What does a binder meet on the surface it covers here? It meets a patch where helices, strands and loops come together, with greasy side chains sitting among charged and polar ones. The target is a DUF2188 domain-containing protein from an unclassified Mesotoga, and the binder is a small helical protein. Every structure and every binding outcome below is computed by a prediction model, not measured.

Target sequence: MDHHEELRKIPSISEEIIENIYHVRPHEGSWIVDHESEERIIHRFDEKDDTITAASELAGSSPEGKLVIHDSKGNVDRDETVRIR

Starting binder: SEEAERLYREFRREIEGMDVVQREDKERMLRLAREILDRAFAGDTVRAKIAFLKLEQIAEQLERAARRSLSPEQAERFAREVEENLRRLRALVQ

This is the structural model for those sequences.
């Protein structure tokens, strides 16, 4: 019998290349990080600078990560390409 | 902190028991869990939150990959197990 039912494993995600675009937005008196196409990673910080740091670190998990920073009115202020250092 | 070490060992035991997860992905999760706990118990809430967001990112990627590669039942069971373990860490950074 050559049917070996292999233990199924989830493919390694360490080699996956994903375009990661993160936004820093004002939200209800604080600042949030969210993902461009998904609303499953939303977190908030009191200070914009901390929020930018968080978004930058998340975007940097991909070689083509991008950071879009919004002003206090919610409009795009600037965007940046984040490089892994 | 003795409490951080206890929580880390509990988390590690659960992750090590997830046979469907590749070793390299387990190691990434464990490094982040260590950082979350060390930062949280040191009062560095901002850094603990950032490390948790990275762990959550990995968990979402694994859950998506599980839905593509495992049966629906196995993928749902995996997702529940992962989310239960994340819930414990999330409480520390909220």
């Amino acid at each position: 019998m050559d049917h070996h039912e292999e233990l199924r494993k989830i493919p390694s995600i360490s080699e996956e290349i994903i375009e990661n675009i993160y936004h820093v937005r004002p939200h209800e008196g604080s600042w949030i990080v969210d993902h461009e196409s998904e609303e499953r990673i939303i977190h908030r910080f009191d200070e914009k600078d901390d929020t930018i740091t968080a978004a930058s670190e998340l975007a940097g998990s991909s070689p083509e990560g991008k950071l879009v920073i919004h002003d206090s009115k919610g409009n795009v202020d600037r965007d940046e390409t984040v490089r892994i250092r | 902190s003795e409490e951080a070490e206890r929580l880390y060992r509990e988390f590690r035991r659960e992750i090590e028991g997830m046979d469907v997860v590749q070793r390299e992905d387990k190691e990434r999760m464990l490094r982040l869990a260590r950082e979350i706990l060390d930062r949280a118990f040191a009062g560095d809430t901002v850094r603990a939150k950032i490390a948790f967001l990275k762990l959550e990112q990995i968990a979402e990627q694994l859950e998506r990959a599980a839905r593509r590669s495992l049966s629906p039942e196995q993928a749902e069971r995996f997702a529940r197990e992962v989310e239960e373990n994340l819930r414990r860490l999330r409480a520390l950074v909220q």

Where does the starting design sit? Its helix 3 lies along the target's Phe45, Asp50, Thr53, Ala54 and Glu57. Its first loop and helix 2 meet the target's Ile10, Ser12 and Ile13. This design is the first running best, and each mutant is compared with whichever design holds that place at the time.

### I50L

I wonder what I50L does to how well the binder recognises the target. The binder's Ile50, in helix 3, nestles against the target's Phe45, Thr53, Ala54 and Glu57. Recognition is predicted to suffer badly, and the running best stays. The model cannot place Leu50 with confidence. Leucine is just as greasy and about as large, so the difference in shape may be what matters.

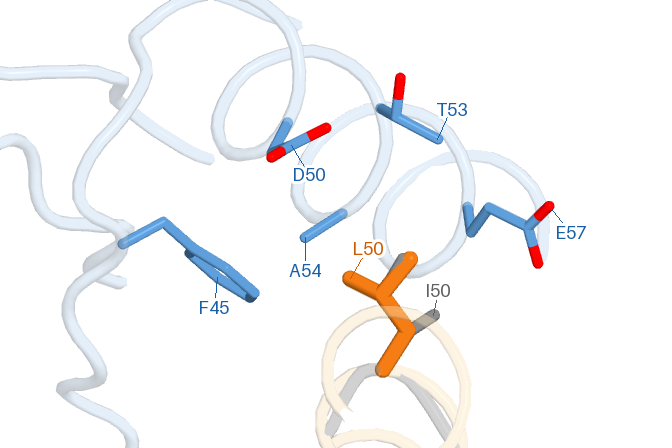
I50L, with the old side chain in gray, the new one in orange and the target's Phe45, Asp50, Thr53, Ala54 and Glu57 in blue, the mutant laid onto the earlier pose. These views use one predicted model apiece and draw its polar contacts as dashes; the text counts only contacts that most of the models share.

### L53V

What's the effect of L53V on binding? Leu53, also in helix 3, touches the target's His43, Phe45 and Leu58. Negative, by a large predicted margin, so the mutation is dropped. Val53 has no reliable placement. Valine is smaller, and probably fills this greasy spot less well.

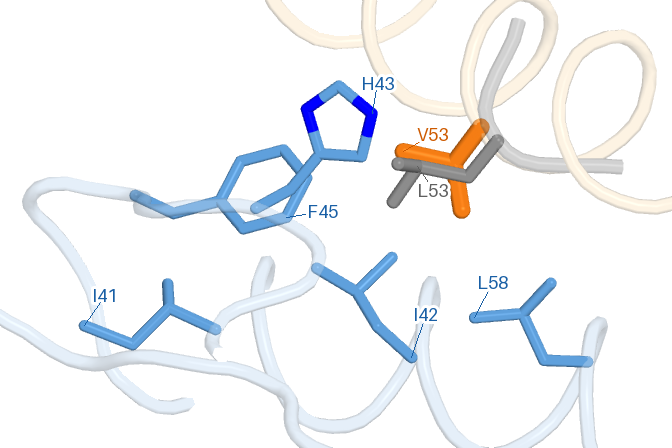
L53V beside the target's Ile41, Ile42, His43, Phe45 and Leu58.

### V93L

True or false: the V93L mutant binds the target less tightly than the running best does? Val93 is in helix 4 and has no lasting contact with the target. True, it is predicted to bind less tightly, and the running best stays. Leu93 doesn't reach the target either, while the binder's Leu53 gains a contact with Ile41. The contacts don't explain the loss.

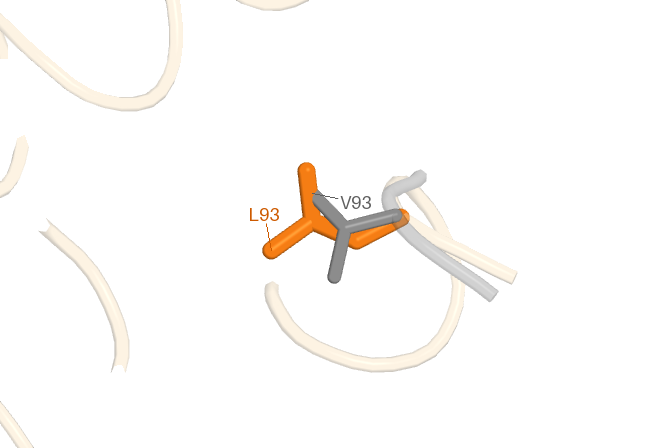
V93L, with no target residue close enough to be drawn.

### I50H

Does I50H render the binder less effective? We are back at Ile50, with Phe45, Thr53, Ala54 and Glu57 of the target around it. Yes, much less effective, according to the prediction, and isoleucine stays. His50 has no dependable pose. Its ring is more polar than isoleucine's side chain, which likely suits this largely greasy contact poorly.

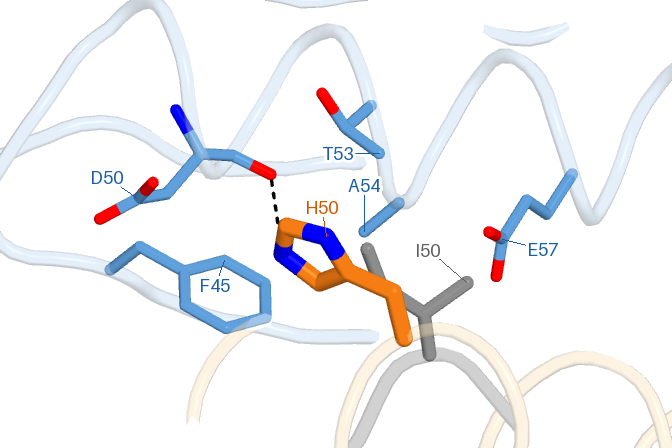
I50H beside the target's Phe45, Asp50, Thr53, Ala54 and Glu57.

### R64I

What happens to recognition with R64I? Arg64, in helix 3, only grazes the target's Glu38. Recognition is predicted to suffer, and the mutation is not kept. Ile64 cannot be placed confidently. The mutation removes a positive charge close to an acidic residue, which may be the cost.

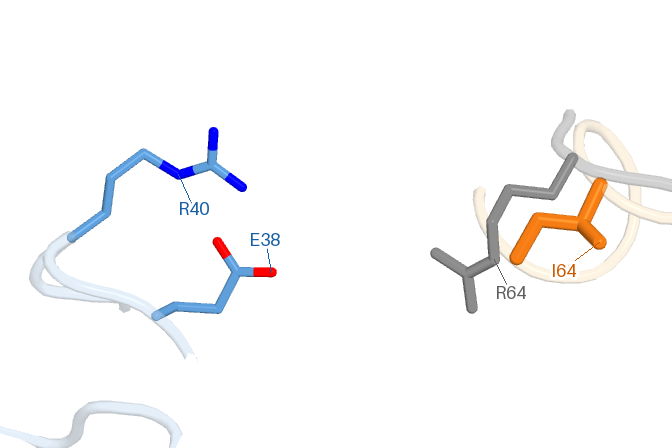
R64I beside the target's Glu38 and Arg40.

### I50T, Q61M and A65G

What do I50T, Q61M and A65G do together? All three sit in helix 3. Ile50 has its usual neighbours, Gln61 touches the target's Ile13 and Ile18, and Ala65 has slight contact with Ile10 and Pro11. Negative, says the prediction, and none is carried forward. None of the new side chains settles into a trustworthy position. Threonine is more polar than isoleucine, which may hurt at position 50, but the trio can't be untangled.

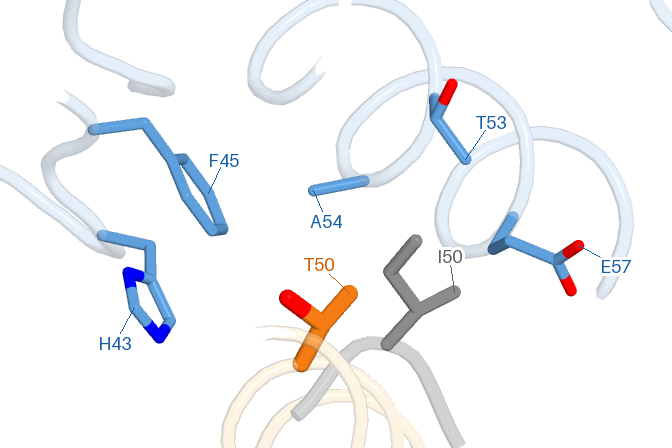
I50T beside the target's His43, Phe45, Thr53, Ala54 and Glu57.

### D25K

True or false: the D25K mutant binds less tightly than the running best? Asp25, in helix 2, uses its side chain to hydrogen-bond the backbone of the target's Ile13. False; binding is predicted to be roughly equal, and the running best keeps its aspartate. Lys25 makes no lasting contact. The binder's Glu24 also loses hydrogen bonds to Ser12 and Ser14, and Ile58 leaves Ile13. On contacts alone we would expect a loss, so the tie is unexplained.

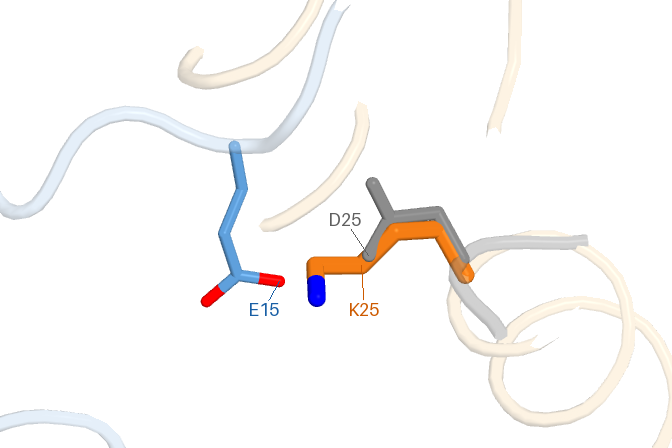
D25K near the target's Glu15, with the old binder laid onto the new pose.

### E24N, L53V and Q74Y

Is the binder less effective with E24N, L53V and Q74Y combined? Glu24 hydrogen-bonds the target's Ser12 and Ser14, Leu53 touches His43, Phe45 and Leu58, and Gln74, in helix 4, has no steady contact. Yes, less effective, the model predicts, and all three are dropped. None of the replacements is placed with confidence. L53V is predicted to be costly alone, so it is a plausible contributor, but the other two remain unjudged.

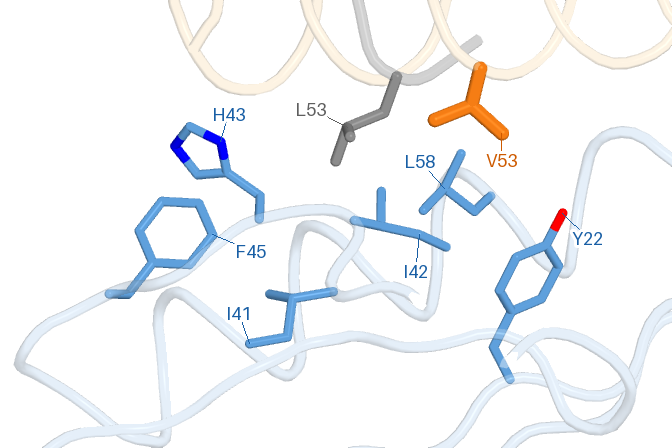
L53V beside the target's Tyr22, Ile41, Ile42, His43, Phe45 and Leu58.

### I50S, A66S and Q74E

How does the binder recognise the target with I50S, A66S and Q74E? Ile50 sits against Phe45, Thr53, Ala54 and Glu57 of the target, Ala66 touches Ile10, and Gln74 has no steady contact. Recognition is predicted to suffer badly, and the running best is unchanged. No new side chain has a reliable pose. Two greasy contact residues become small and polar, a likely problem, though the shares can't be separated.

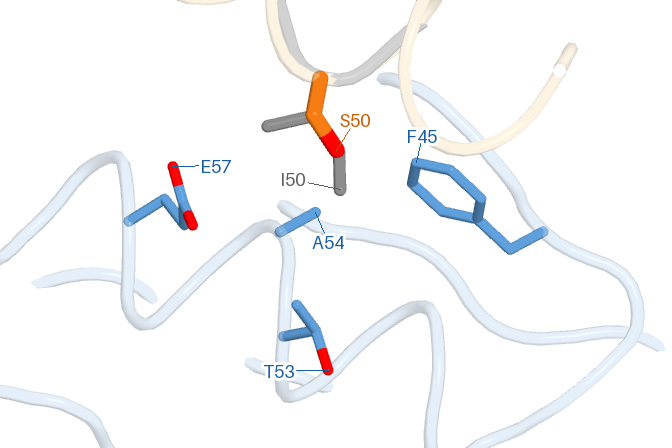
I50S beside the target's Phe45, Thr53, Ala54 and Glu57, the mutant laid onto the earlier pose.

### V46N, E60N and L62Y

What's the combined effect of V46N, E60N and L62Y? In helix 3, Val46 rests on the target's Asp50, Glu60 brushes Ile41, and Leu62 touches Ile13. Negative, by prediction, and the set is discarded. Yet Asn46 hydrogen-bonds Asp50, and Tyr62 touches both Ile10 and Ile13, while Asn60 barely meets Arg40. The new contacts don't account for the loss, and no single mutation can be blamed.

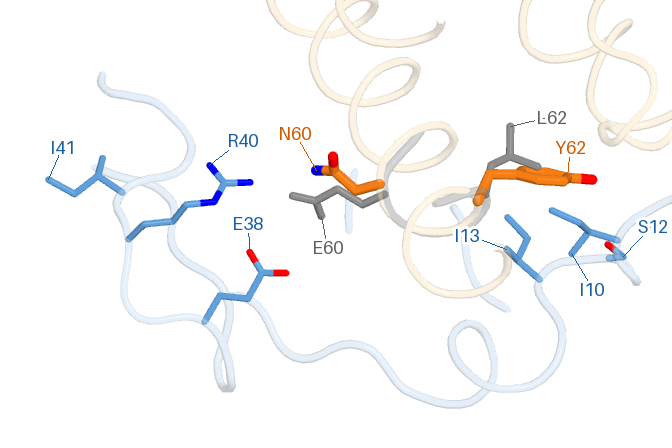
L62Y and E60N beside the target's Ile10, Ser12, Ile13, Glu38, Arg40 and Ile41.

### V46T

True or false: V46T alone gives a weaker binder than the running best? Val46 is still resting on Asp50. True, it is predicted to bind less tightly, and valine stays. Thr46 has no confident placement. Threonine is close to valine in size but more polar, so the lost greasiness may matter.

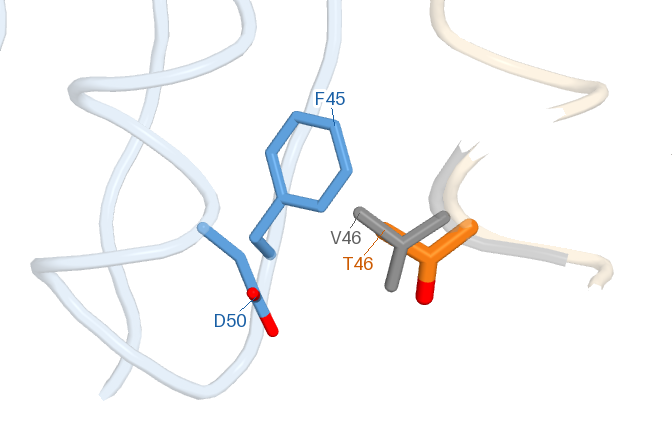
V46T beside the target's Phe45 and Asp50.

### V46F

Does V46F make the binder less effective? The same valine, touching the same Asp50, now becomes a large aromatic residue. No, far more effective, according to the prediction, and this mutant becomes the running best. Phe46 meets Phe45 and Thr53 as well as Asp50, and the binder's Asp25 gains a contact with Ser12. The larger greasy side chain probably helps by covering more of the target.

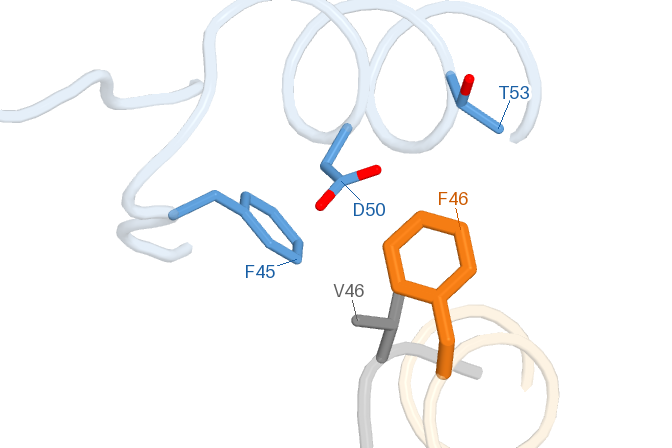
V46F beside the target's Phe45, Asp50 and Thr53.

### E14D, V20G and Q57K

With Phe46 in place, I wonder how E14D, V20G and Q57K together affect recognition. Glu14, in helix 1, has no steady contact. Val20, in the first loop, touches the target's Ile10 and shares a backbone-to-backbone hydrogen bond with it. Gln57, in helix 3, has only faint contacts, among them Tyr22 and Leu58. Recognition is predicted to improve, and all three are carried forward. Gly20 keeps the backbone bond, and Asp14 still touches nothing steadily. Lys57 hydrogen-bonds Tyr22, Ser61, Ser62 and the backbone of Leu58. Those polar partners suit lysine, a likely help, but the three mutations were never separated.

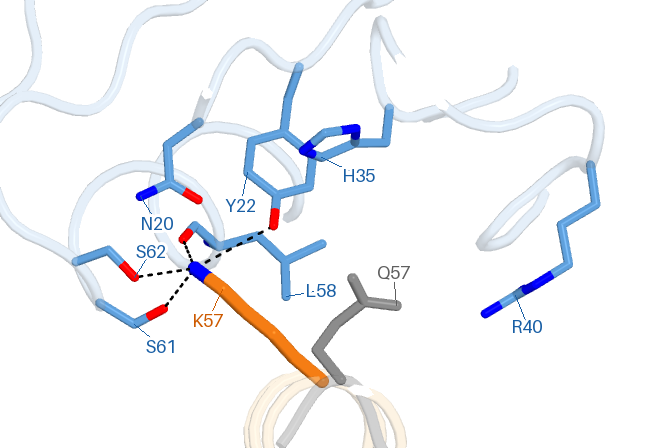
Q57K beside the target's Asn20, Tyr22, His35, Arg40, Leu58, Ser61 and Ser62.

### F46W

If phenylalanine sits at 46, what's the effect of F46W? Phe46 touches the target's Phe45, Asp50 and Thr53. Negative, with a large predicted loss, so phenylalanine stays. Trp46 has no confident pose. It is aromatic too, but bulkier, and may simply be too big here.

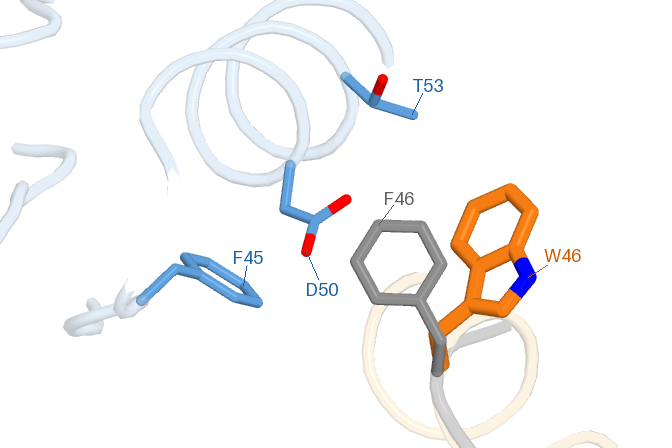
F46W beside the target's Phe45, Asp50 and Thr53, the mutant laid onto the earlier pose.

### Q22Y

True or false: the Q22Y mutant binds less tightly than the running best does? Gln22, in the first loop, touches the target's Ser12. True, it is predicted to bind less tightly, and glutamine stays. Tyr22 of the binder does reach both Pro11 and Ser12, but the binder's Glu24 loses its contact with Ser12. Perhaps the bulkier ring disturbs its neighbour.

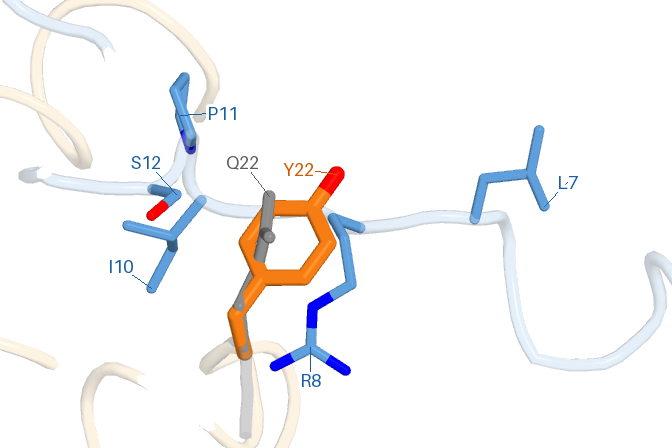
Q22Y beside the target's Leu7, Arg8, Ile10, Pro11 and Ser12.

### E63K

Does E63K render the binder less effective? Glu63, in helix 3, has no steady contact with the target. No, more effective, the model predicts, and the mutation is carried forward. Lys63 has no steady contact either. Elsewhere, the binder's Val21 gains Ile10, Lys54 gains Ser61 and Lys57 gains Tyr22, while Glu24 and Asp25 each lose a contact with Ser12. The target is rich in acidic residues, so a positive charge may help from a distance, but the contacts don't settle it.

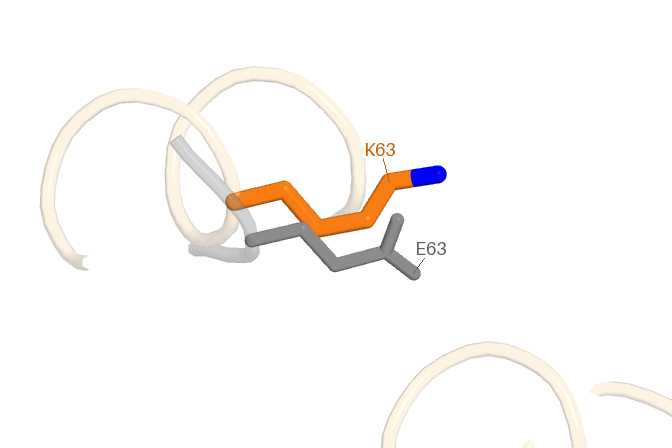
E63K, with no target residue close enough to be drawn.

### F78Y

How well does the binder recognise the target after F78Y? Phe78, in helix 4, touches the target's Arg8 and Ile10. Recognition is predicted to suffer, and the running best stays. Tyr78 keeps Ile10 but not Arg8. The binder's Arg68 gains a salt bridge with Glu16, yet Val21 loses Ile10 and Asp19 loses its backbone hydrogen bond to Arg8. The added polar hydroxyl may sit poorly at this contact.

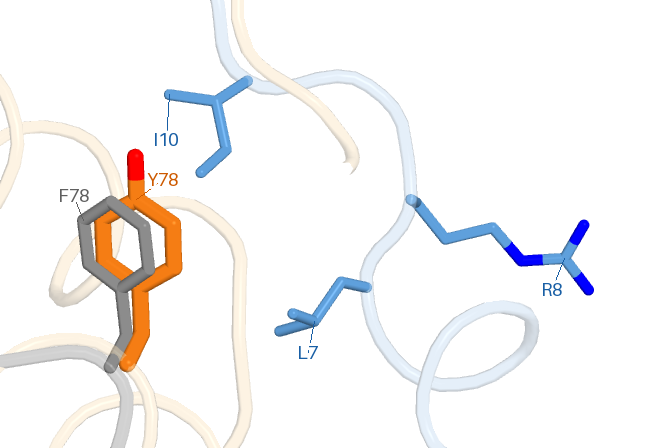
F78Y beside the target's Leu7, Arg8 and Ile10.

### D25L

And D25L? Asp25 touches Ile13 and hydrogen-bonds its backbone. Negative, by a large predicted margin, and aspartate stays. Leu25 still touches Ile13, but its side chain can't make that hydrogen bond, a likely part of the cost. The binder's Arg28 also loses Ile13, and Lys57 loses contacts with Tyr22 and Leu58.

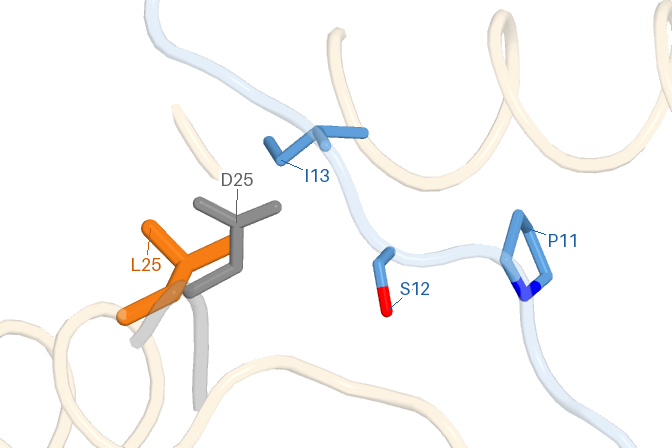
D25L beside the target's Pro11, Ser12 and Ile13.

### What this target wants

So which design ends as the best? It is the E63K mutant, which also carries V46F, E14D, V20G and Q57K, and it is predicted to bind far better than the starting design.

Final binder: SEEAERLYREFRRDIEGMDGVQREDKERMLRLAREILDRAFAGDTFRAKIAFLKLEKIAEQLKRAARRSLSPEQAERFAREVEENLRRLRALVQ

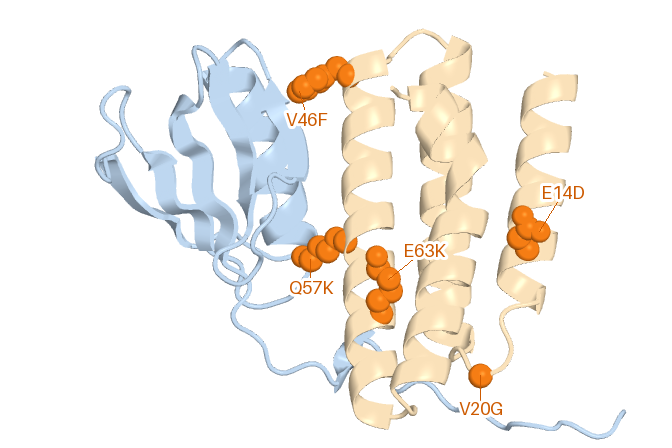
The whole final complex, with the target in pale blue, the binder in pale orange and the side chains that differ from the start as orange spheres.

What do the predictions favor, then? At the centre of helix 3, they favor greasy side chains of the right size against Phe45 and its neighbours: phenylalanine at 46, where threonine and tryptophan both lose, isoleucine at 50, where even leucine loses, and leucine at 53, rather than valine.

Around that core they favor charge and polarity matched to the target. Arg47 and Lys54 of the binder form salt bridges with Glu57, and Arg64 does so with Glu16 and Glu38; replacing Arg64 with isoleucine is predicted to cost binding. Lysine at 57 suits the polar edge around Ser61 and Ser62, though its benefit was seen only alongside E14D and V20G. Lysine at 63 helps without a contact to explain it.

At the other end, they favor glutamine over tyrosine at 22, and phenylalanine over tyrosine at 78, against Arg8 and Ile10. Aspartate at 25 holds the backbone of Ile13; lysine there is neutral in the starting design, but leucine is costly in the later one.

What should a designer avoid? Polar replacements in the greasy core, extra bulk at 46, and the assumption that a new contact means better binding: several mutants gain contacts and are still predicted to bind less well.